Substitutions in a minibinder against a SnoaL-like protein

How can a small helical protein hold on to a surface where hydrophobic side chains sit among charged ones? It has to cover the former without burying the latter unpartnered. That is the problem posed by this site on a SnoaL-like domain-containing protein from the Terrabacteria group, where a helix presents alanine, leucine and tyrosine alongside arginine and glutamate.

The target, possibly one domain of the full protein: MTLSYAAGHDLLDALVEARMRYDGDAFTALFAEEAQVSLDPFTAPLTGHNALRAYLLEAAEAERHYDLAVERHWVSGDTVLAAWHASWTRRTDESKVRQAGFLAAEVGGDGRIVRLRLWTVTREPLAG

The 85-residue starting binder: SSPEDVRYGFDIAGPALRKARRTRGDSRSSGELLKELARENGVELLPETTEKMVAALSALRQADSRHERIRGVAAFAEAIIKQRQ

The structures and all effects on binding described here come from computation, and none is an experimental measurement.

The binder meets the target with helices 1 and 4. Its Phe10, Ile70 and Val73 lie around target Ala54, while its arginines form salt bridges with target Asp25, Glu58 and Glu61. Each variant is made from the reference, meaning the best design so far, and compared with it. All substitutions are in the binder.

1. With G14M, the design is expected to be a much weaker binder. Gly14, in helix 1, only grazes target Leu57, whereas methionine packs against both Leu57 and Glu61. More contact need not mean a better fit: the long side chain probably needs more room than the two helices leave between them. The starting design remains the reference.

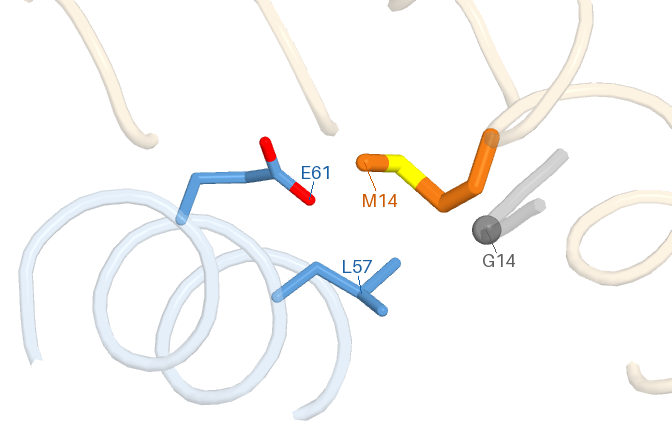
G14M beside target Leu57 and Glu61, with the old side chain gray, the new one orange and target residues blue. Throughout, dashed lines are the polar contacts of just the one model drawn; a bond that most other predictions lack is treated as absent in the text.

2. G14A is predicted to be advantageous. Alanine's methyl group rests on target Leu57, and binder Leu17 now reaches that leucine too, although binder Phe10 loses contact with target Asn50. A methyl plausibly fills a gap too small for methionine, and alanine also favors a helix more than glycine does. This variant becomes the reference.

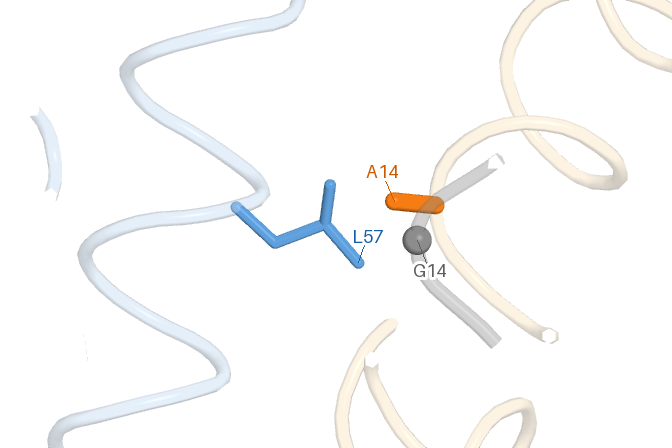
G14A and target Leu57.

3. R66T sharply reduces predicted binding. Arg66, in helix 4, lies against target Tyr55 and forms a salt bridge with Glu58, despite the nearby positive charge of target Arg19. With threonine, the binder cannot be placed reliably, so there are no new contacts to read. A short, neutral side chain presumably replaces neither arginine's reach nor its charge, and Arg66 stays.

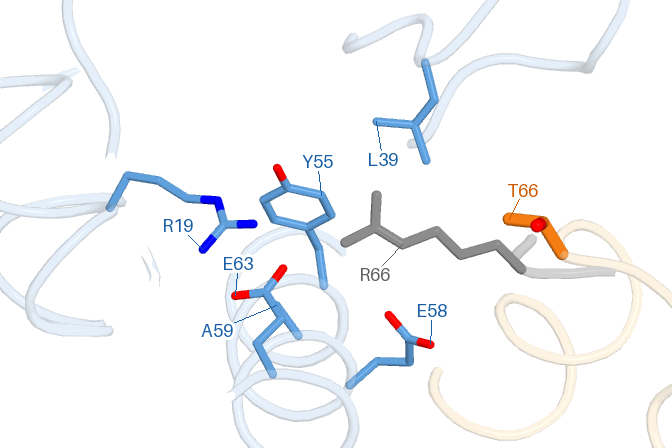
R66T, overlaid on the earlier pose, with target Arg19, Tyr55 and Glu58 among the residues drawn.

4. The F10D variant is far inferior by the score. In the reference, the Phe10 ring in helix 1 covers target Arg53 and Ala54; the variant has no dependable binding arrangement. Aspartate might look like a partner for that arginine, but it likely gives up too much nonpolar surface and puts a charge where shedding water is costly. The phenylalanine is kept.

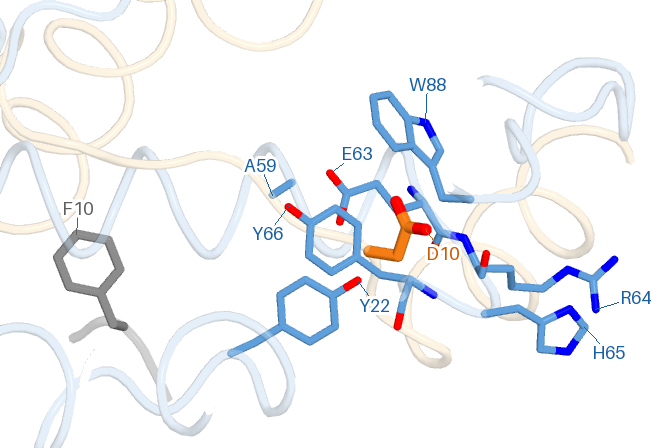
F10D, superimposed on the earlier pose, with target residues including Tyr22, Ala59, Glu63 and Trp88.

5. I70F is predicted to be severely damaging. Ile70, in helix 4, nestles among target Leu46, Ala54, Tyr55 and Glu58, and the model finds no convincing complex once it is replaced. Both side chains are hydrophobic, so shape is the likelier issue: a rigid ring may not fit where the compact isoleucine does. The reference is unchanged.

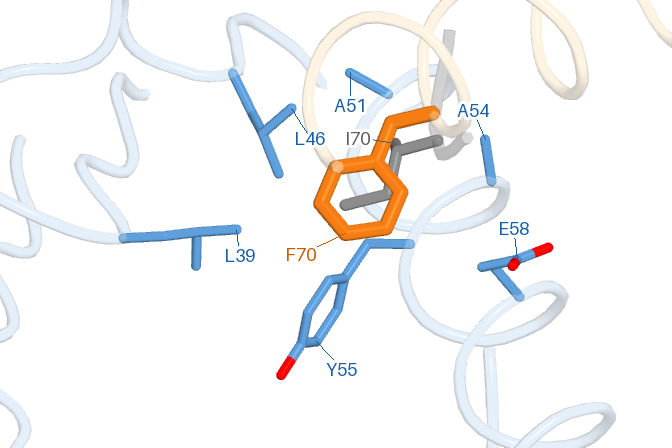
I70F among target Leu46, Ala54, Tyr55 and Glu58.

6. A14I gives what is expected to be a far weaker binder. Isoleucine touches target Leu57 just as alanine does, while binder His67, over in helix 4, loses its contact with target Thr43. Taken with the methionine result, this suggests that position 14 has room for a methyl and little more. Ala14 is retained.

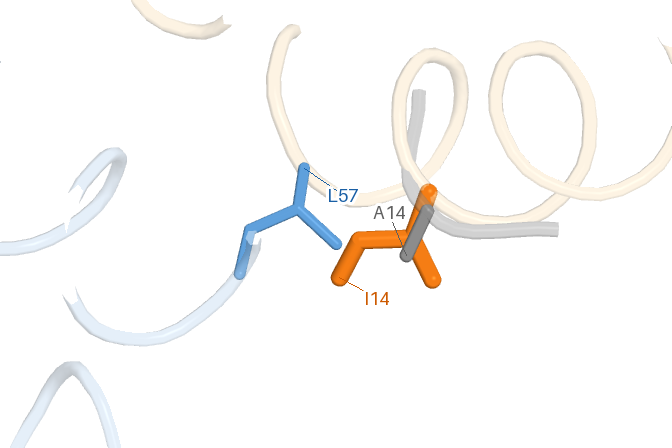
A14I next to target Leu57.

7. Predicted binding is greatly reduced by R69A. Arg69, in helix 4, both leans on target Glu58 and pairs with its charge. Alanine can do neither at that distance, and the variant's placement is uncertain. Binder Arg66 is still present, so the result suggests that one arginine near Glu58 does not substitute for two. The substitution is dropped.

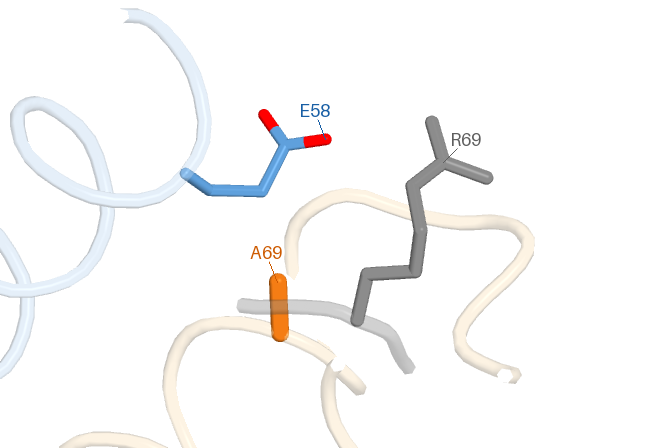
R69A, laid onto the earlier pose, with target Glu58.

8. R7H is markedly inferior by the score. Arg7, in helix 1, forms a salt bridge with target Asp25; histidine still touches that aspartate but offers a hydrogen bond instead. Elsewhere, binder Glu78 gains contact with target Asn50, and binder Leu17 loses target Leu57. A shorter, mostly neutral side chain seems a poor replacement for the charge pair, and Arg7 stays.

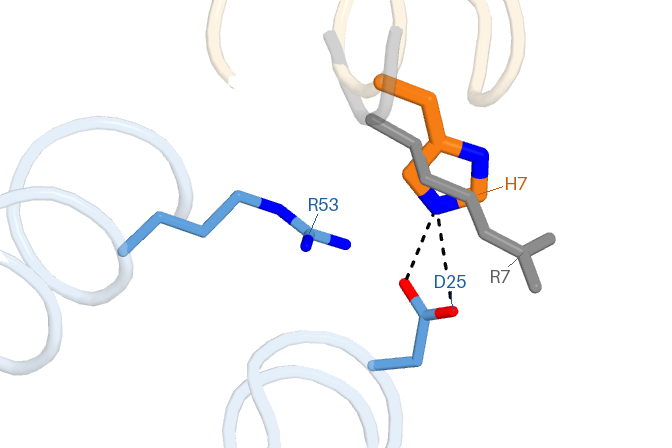
R7H with target Asp25 and Arg53.

9. K35E and A74Q together improve predicted binding. Position 35, in helix 2, has no consistent contact with the target as either residue. In helix 4, Ala74 only brushes target Ala54, whereas glutamine extends across Asn50, Ala51 and Ala54; binder Phe10 also regains target Asn50. The added coverage is a plausible explanation, but neither substitution is tested alone, so the gain belongs to the pair. Both enter the reference.

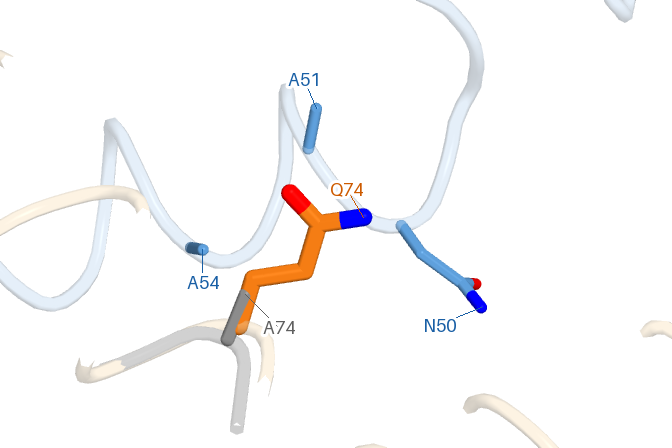
A74Q with target Asn50, Ala51 and Ala54.

10. The K52E variant is superior by the score. Binder position 52, in helix 3, makes no lasting target contact before or after. Elsewhere, binder Phe10 gains target Leu57 and binder Leu17 gains target Glu61. Binder Gln74 loses target Ala54, and binder Arg7 stops packing against target Asp25 while keeping the salt bridge. The contacts do not explain how a distant charge reversal helps. It is carried forward as the new reference.

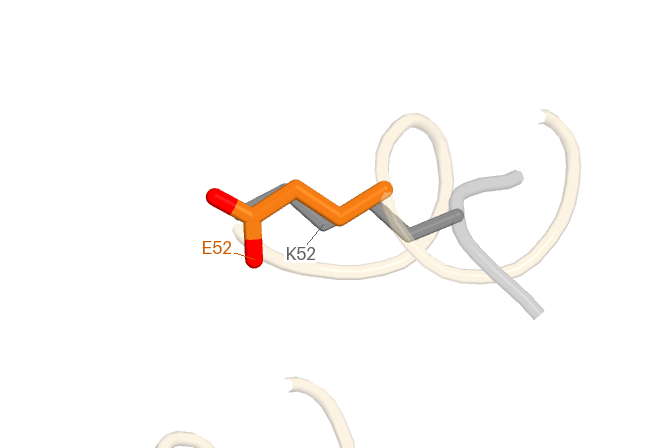
K52E, with no target residue near enough to be drawn.

11. Combining R7M with E78D is predicted to be highly damaging. In the reference, Arg7 pairs with target Asp25, and Glu78, in helix 4, touches target Asn50 and hydrogen-bonds to it. The variant yields no trustworthy model of the complex. Losing the positive charge at position 7 would fit the histidine result, but this comparison cannot separate the two substitutions. Neither is adopted.

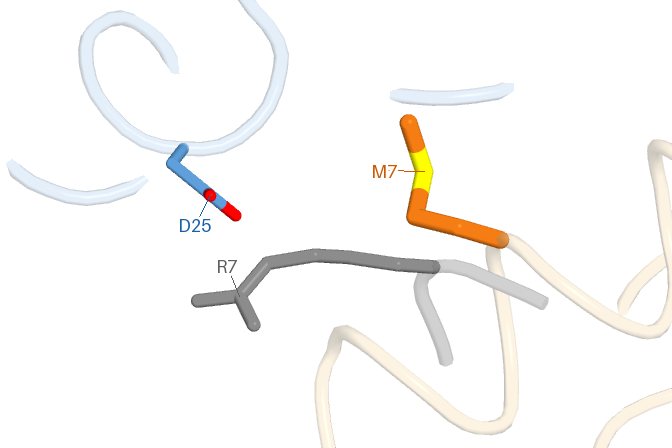
R7M, overlaid on the earlier pose, with target Asp25.

12. H67F is expected to make a much weaker binder. His67, in helix 4, by now has only a glancing contact with target Ala44, in a loop, yet phenylalanine leaves the binder without a reliable placement. So light a contact does not account for the loss, although a larger, wholly nonpolar ring may sit poorly beside the loop. His67 remains.

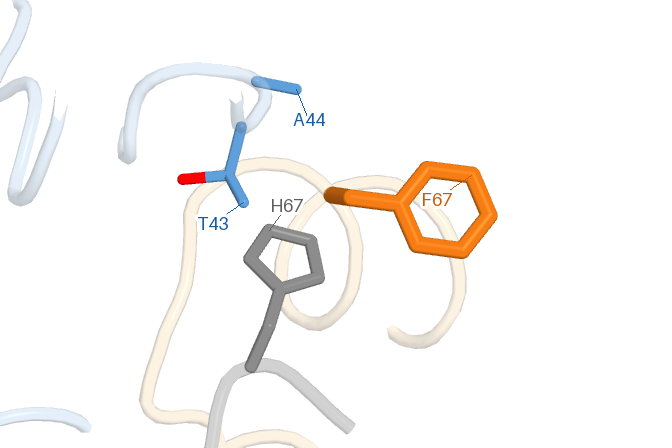
H67F near target Thr43 and Ala44.

13. With R71K, predicted binding is essentially unchanged. Arg71, in helix 4, skims target Ala44 and Pro45, and lysine makes no persistent contact. Those marginal contacts appear to contribute little, though this exchange keeps the charge and so does not test it. The reference keeps its arginine.

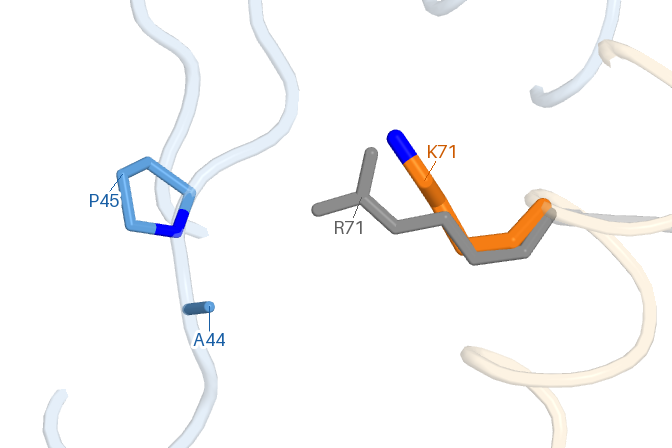
R71K beside target Ala44 and Pro45.

14. F10Y together with I70R is far inferior by the score. Tyrosine keeps the ring's contacts with target Arg53, Ala54 and Leu57, and trades packing on Asn50 for a hydrogen bond to its backbone. Arginine at position 70 keeps target Tyr55 and Glu58 but leaves Ala54. Binder Arg66 gains a salt bridge with target Glu63 and loses Tyr55, while binder Glu78 lets go of target Asn50. New polar interactions may fail to repay the disturbed packing, but the cost cannot be assigned to either substitution. Both are discarded.

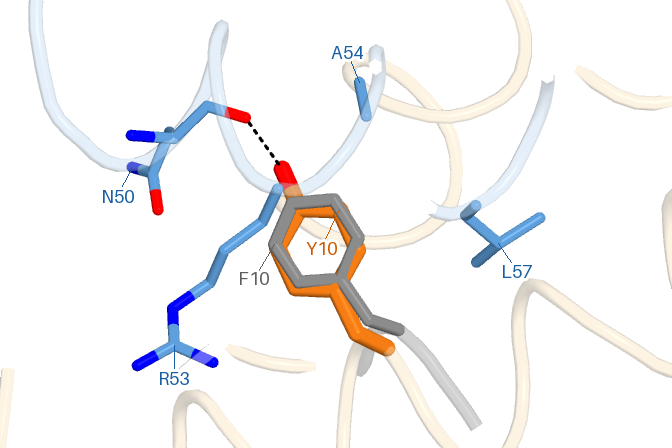
F10Y with target Asn50, Arg53, Ala54 and Leu57.

15. V73I is predicted to be tolerated. Val73, in helix 4, sits on target Ala54 and Leu57; isoleucine preserves both contacts and adds Glu58. There seems to be space for an extra carbon here, but no clear reward for filling it. Valine stays in the reference.

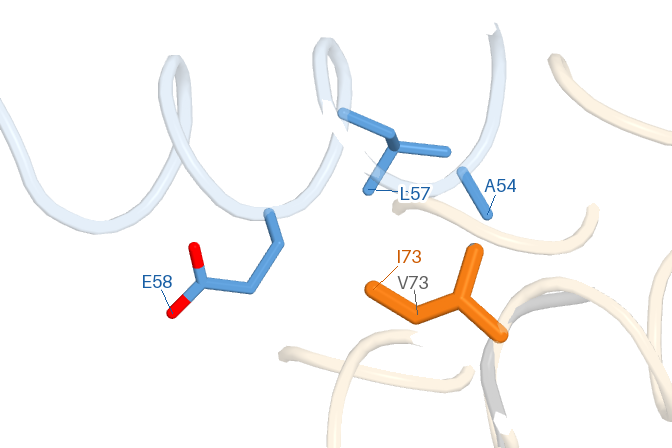
V73I against target Ala54, Leu57 and Glu58.

16. E78Q leaves predicted binding about where it was. Glutamate packs against target Asn50 and hydrogen-bonds to it, whereas glutamine hardly reaches it. Neither that bond nor the negative charge therefore appears essential. The substitution is not carried forward.

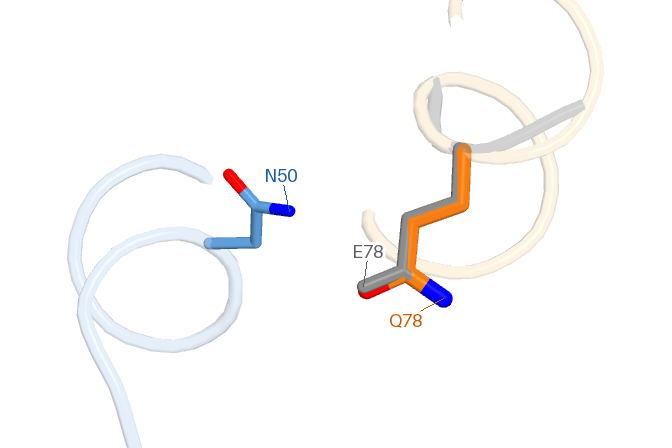
E78Q and target Asn50.

17. E78D on its own is about level with the reference by the score. The shorter aspartate keeps the hydrogen bond to target Asn50 and gives up the packing. This helps to interpret variant 11, made from the same reference: since E78D is tolerated alone, R7M is the probable source of that large predicted loss. Glu78 is kept.

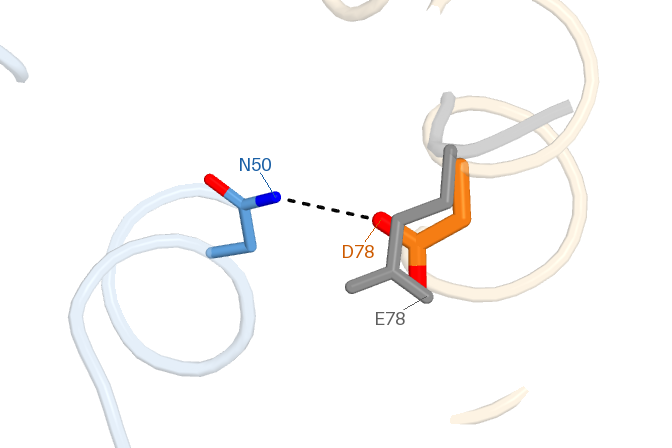
E78D and target Asn50.

18. R18L strongly reduces predicted binding. Arg18, in helix 1, lies along target Glu61 and forms a salt bridge with it. Leucine has no stable target contact, and the binder shifts its position. The charge pair probably helps hold this part of the helix in place, which a shorter hydrocarbon side chain cannot do. The reference stands.

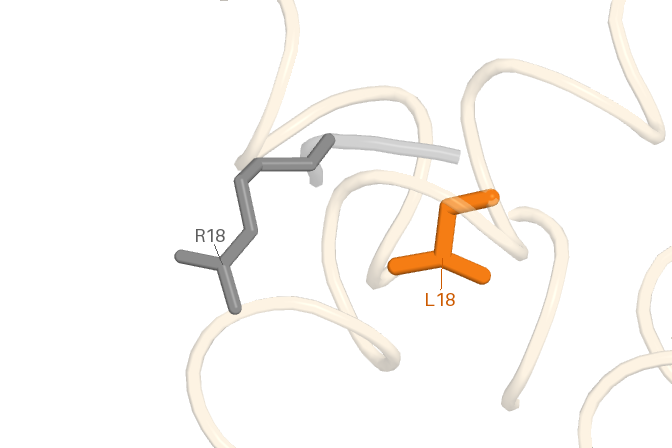
R18L, with the old binder laid onto the new pose and no target residue close enough to be drawn.

19. The variant with F10L and R66P is expected to be a far weaker binder. Leucine keeps target Arg53 and Leu57 but loses Asn50 and Ala54. Proline gives up target Tyr55 and the salt bridge, and scarcely meets Glu58. Binder Val6 moves from target Arg53 to Asn50, and binder Arg69 gains packing on target Glu58. The binder's Arg7 loses its salt bridge with target Asp25, and its Gln74 loses target Asn50. Less coverage and proline's tendency to disturb helices could both contribute, but their effects are not separated. Neither substitution is kept.

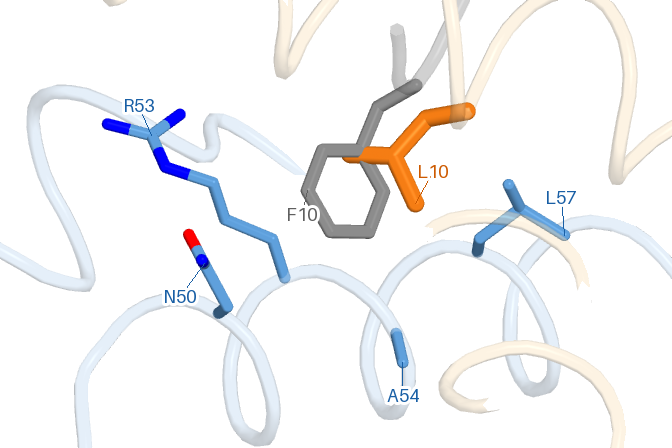
F10L with target Asn50, Arg53, Ala54 and Leu57.

The best design is variant 10, which carries G14A, K35E, K52E and A74Q. Its interface is modelled with confidence, and it is expected to be a much stronger binder than the starting design.

Its sequence: SSPEDVRYGFDIAAPALRKARRTRGDSRSSGELLEELARENGVELLPETTEEMVAALSALRQADSRHERIRGVQAFAEAIIKQRQ

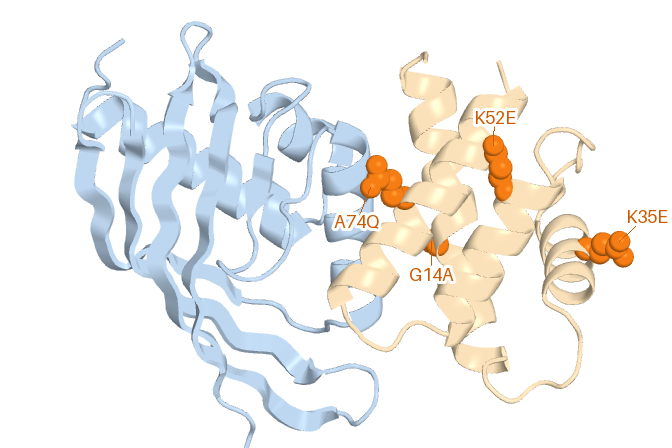
The final complex, with the target pale blue, the binder pale orange and side chains that differ from the start as orange spheres.

For this target, the predictions favor a closely fitted nonpolar center over its Ala54, Tyr55 and Leu57. On the binder, that means phenylalanine at 10, alanine at 14, isoleucine at 70 and either valine or isoleucine at 73, with Leu17 alongside. Around this center they favor long, positively charged side chains: binder Arg7 for target Asp25, Arg18 for Glu61, and both Arg66 and Arg69 for Glu58.

Binder Gln74, over target Asn50 and Ala51, is favored together with Glu35, and Glu52 is favored for reasons the contacts leave open. Position 71 accepts lysine, and position 78 accepts glutamine or aspartate. The predictions argue against bulk at 14, charge at 10, phenylalanine at 67 or 70, and replacing any of the four salt-bridging arginines with a shorter, neutral side chain.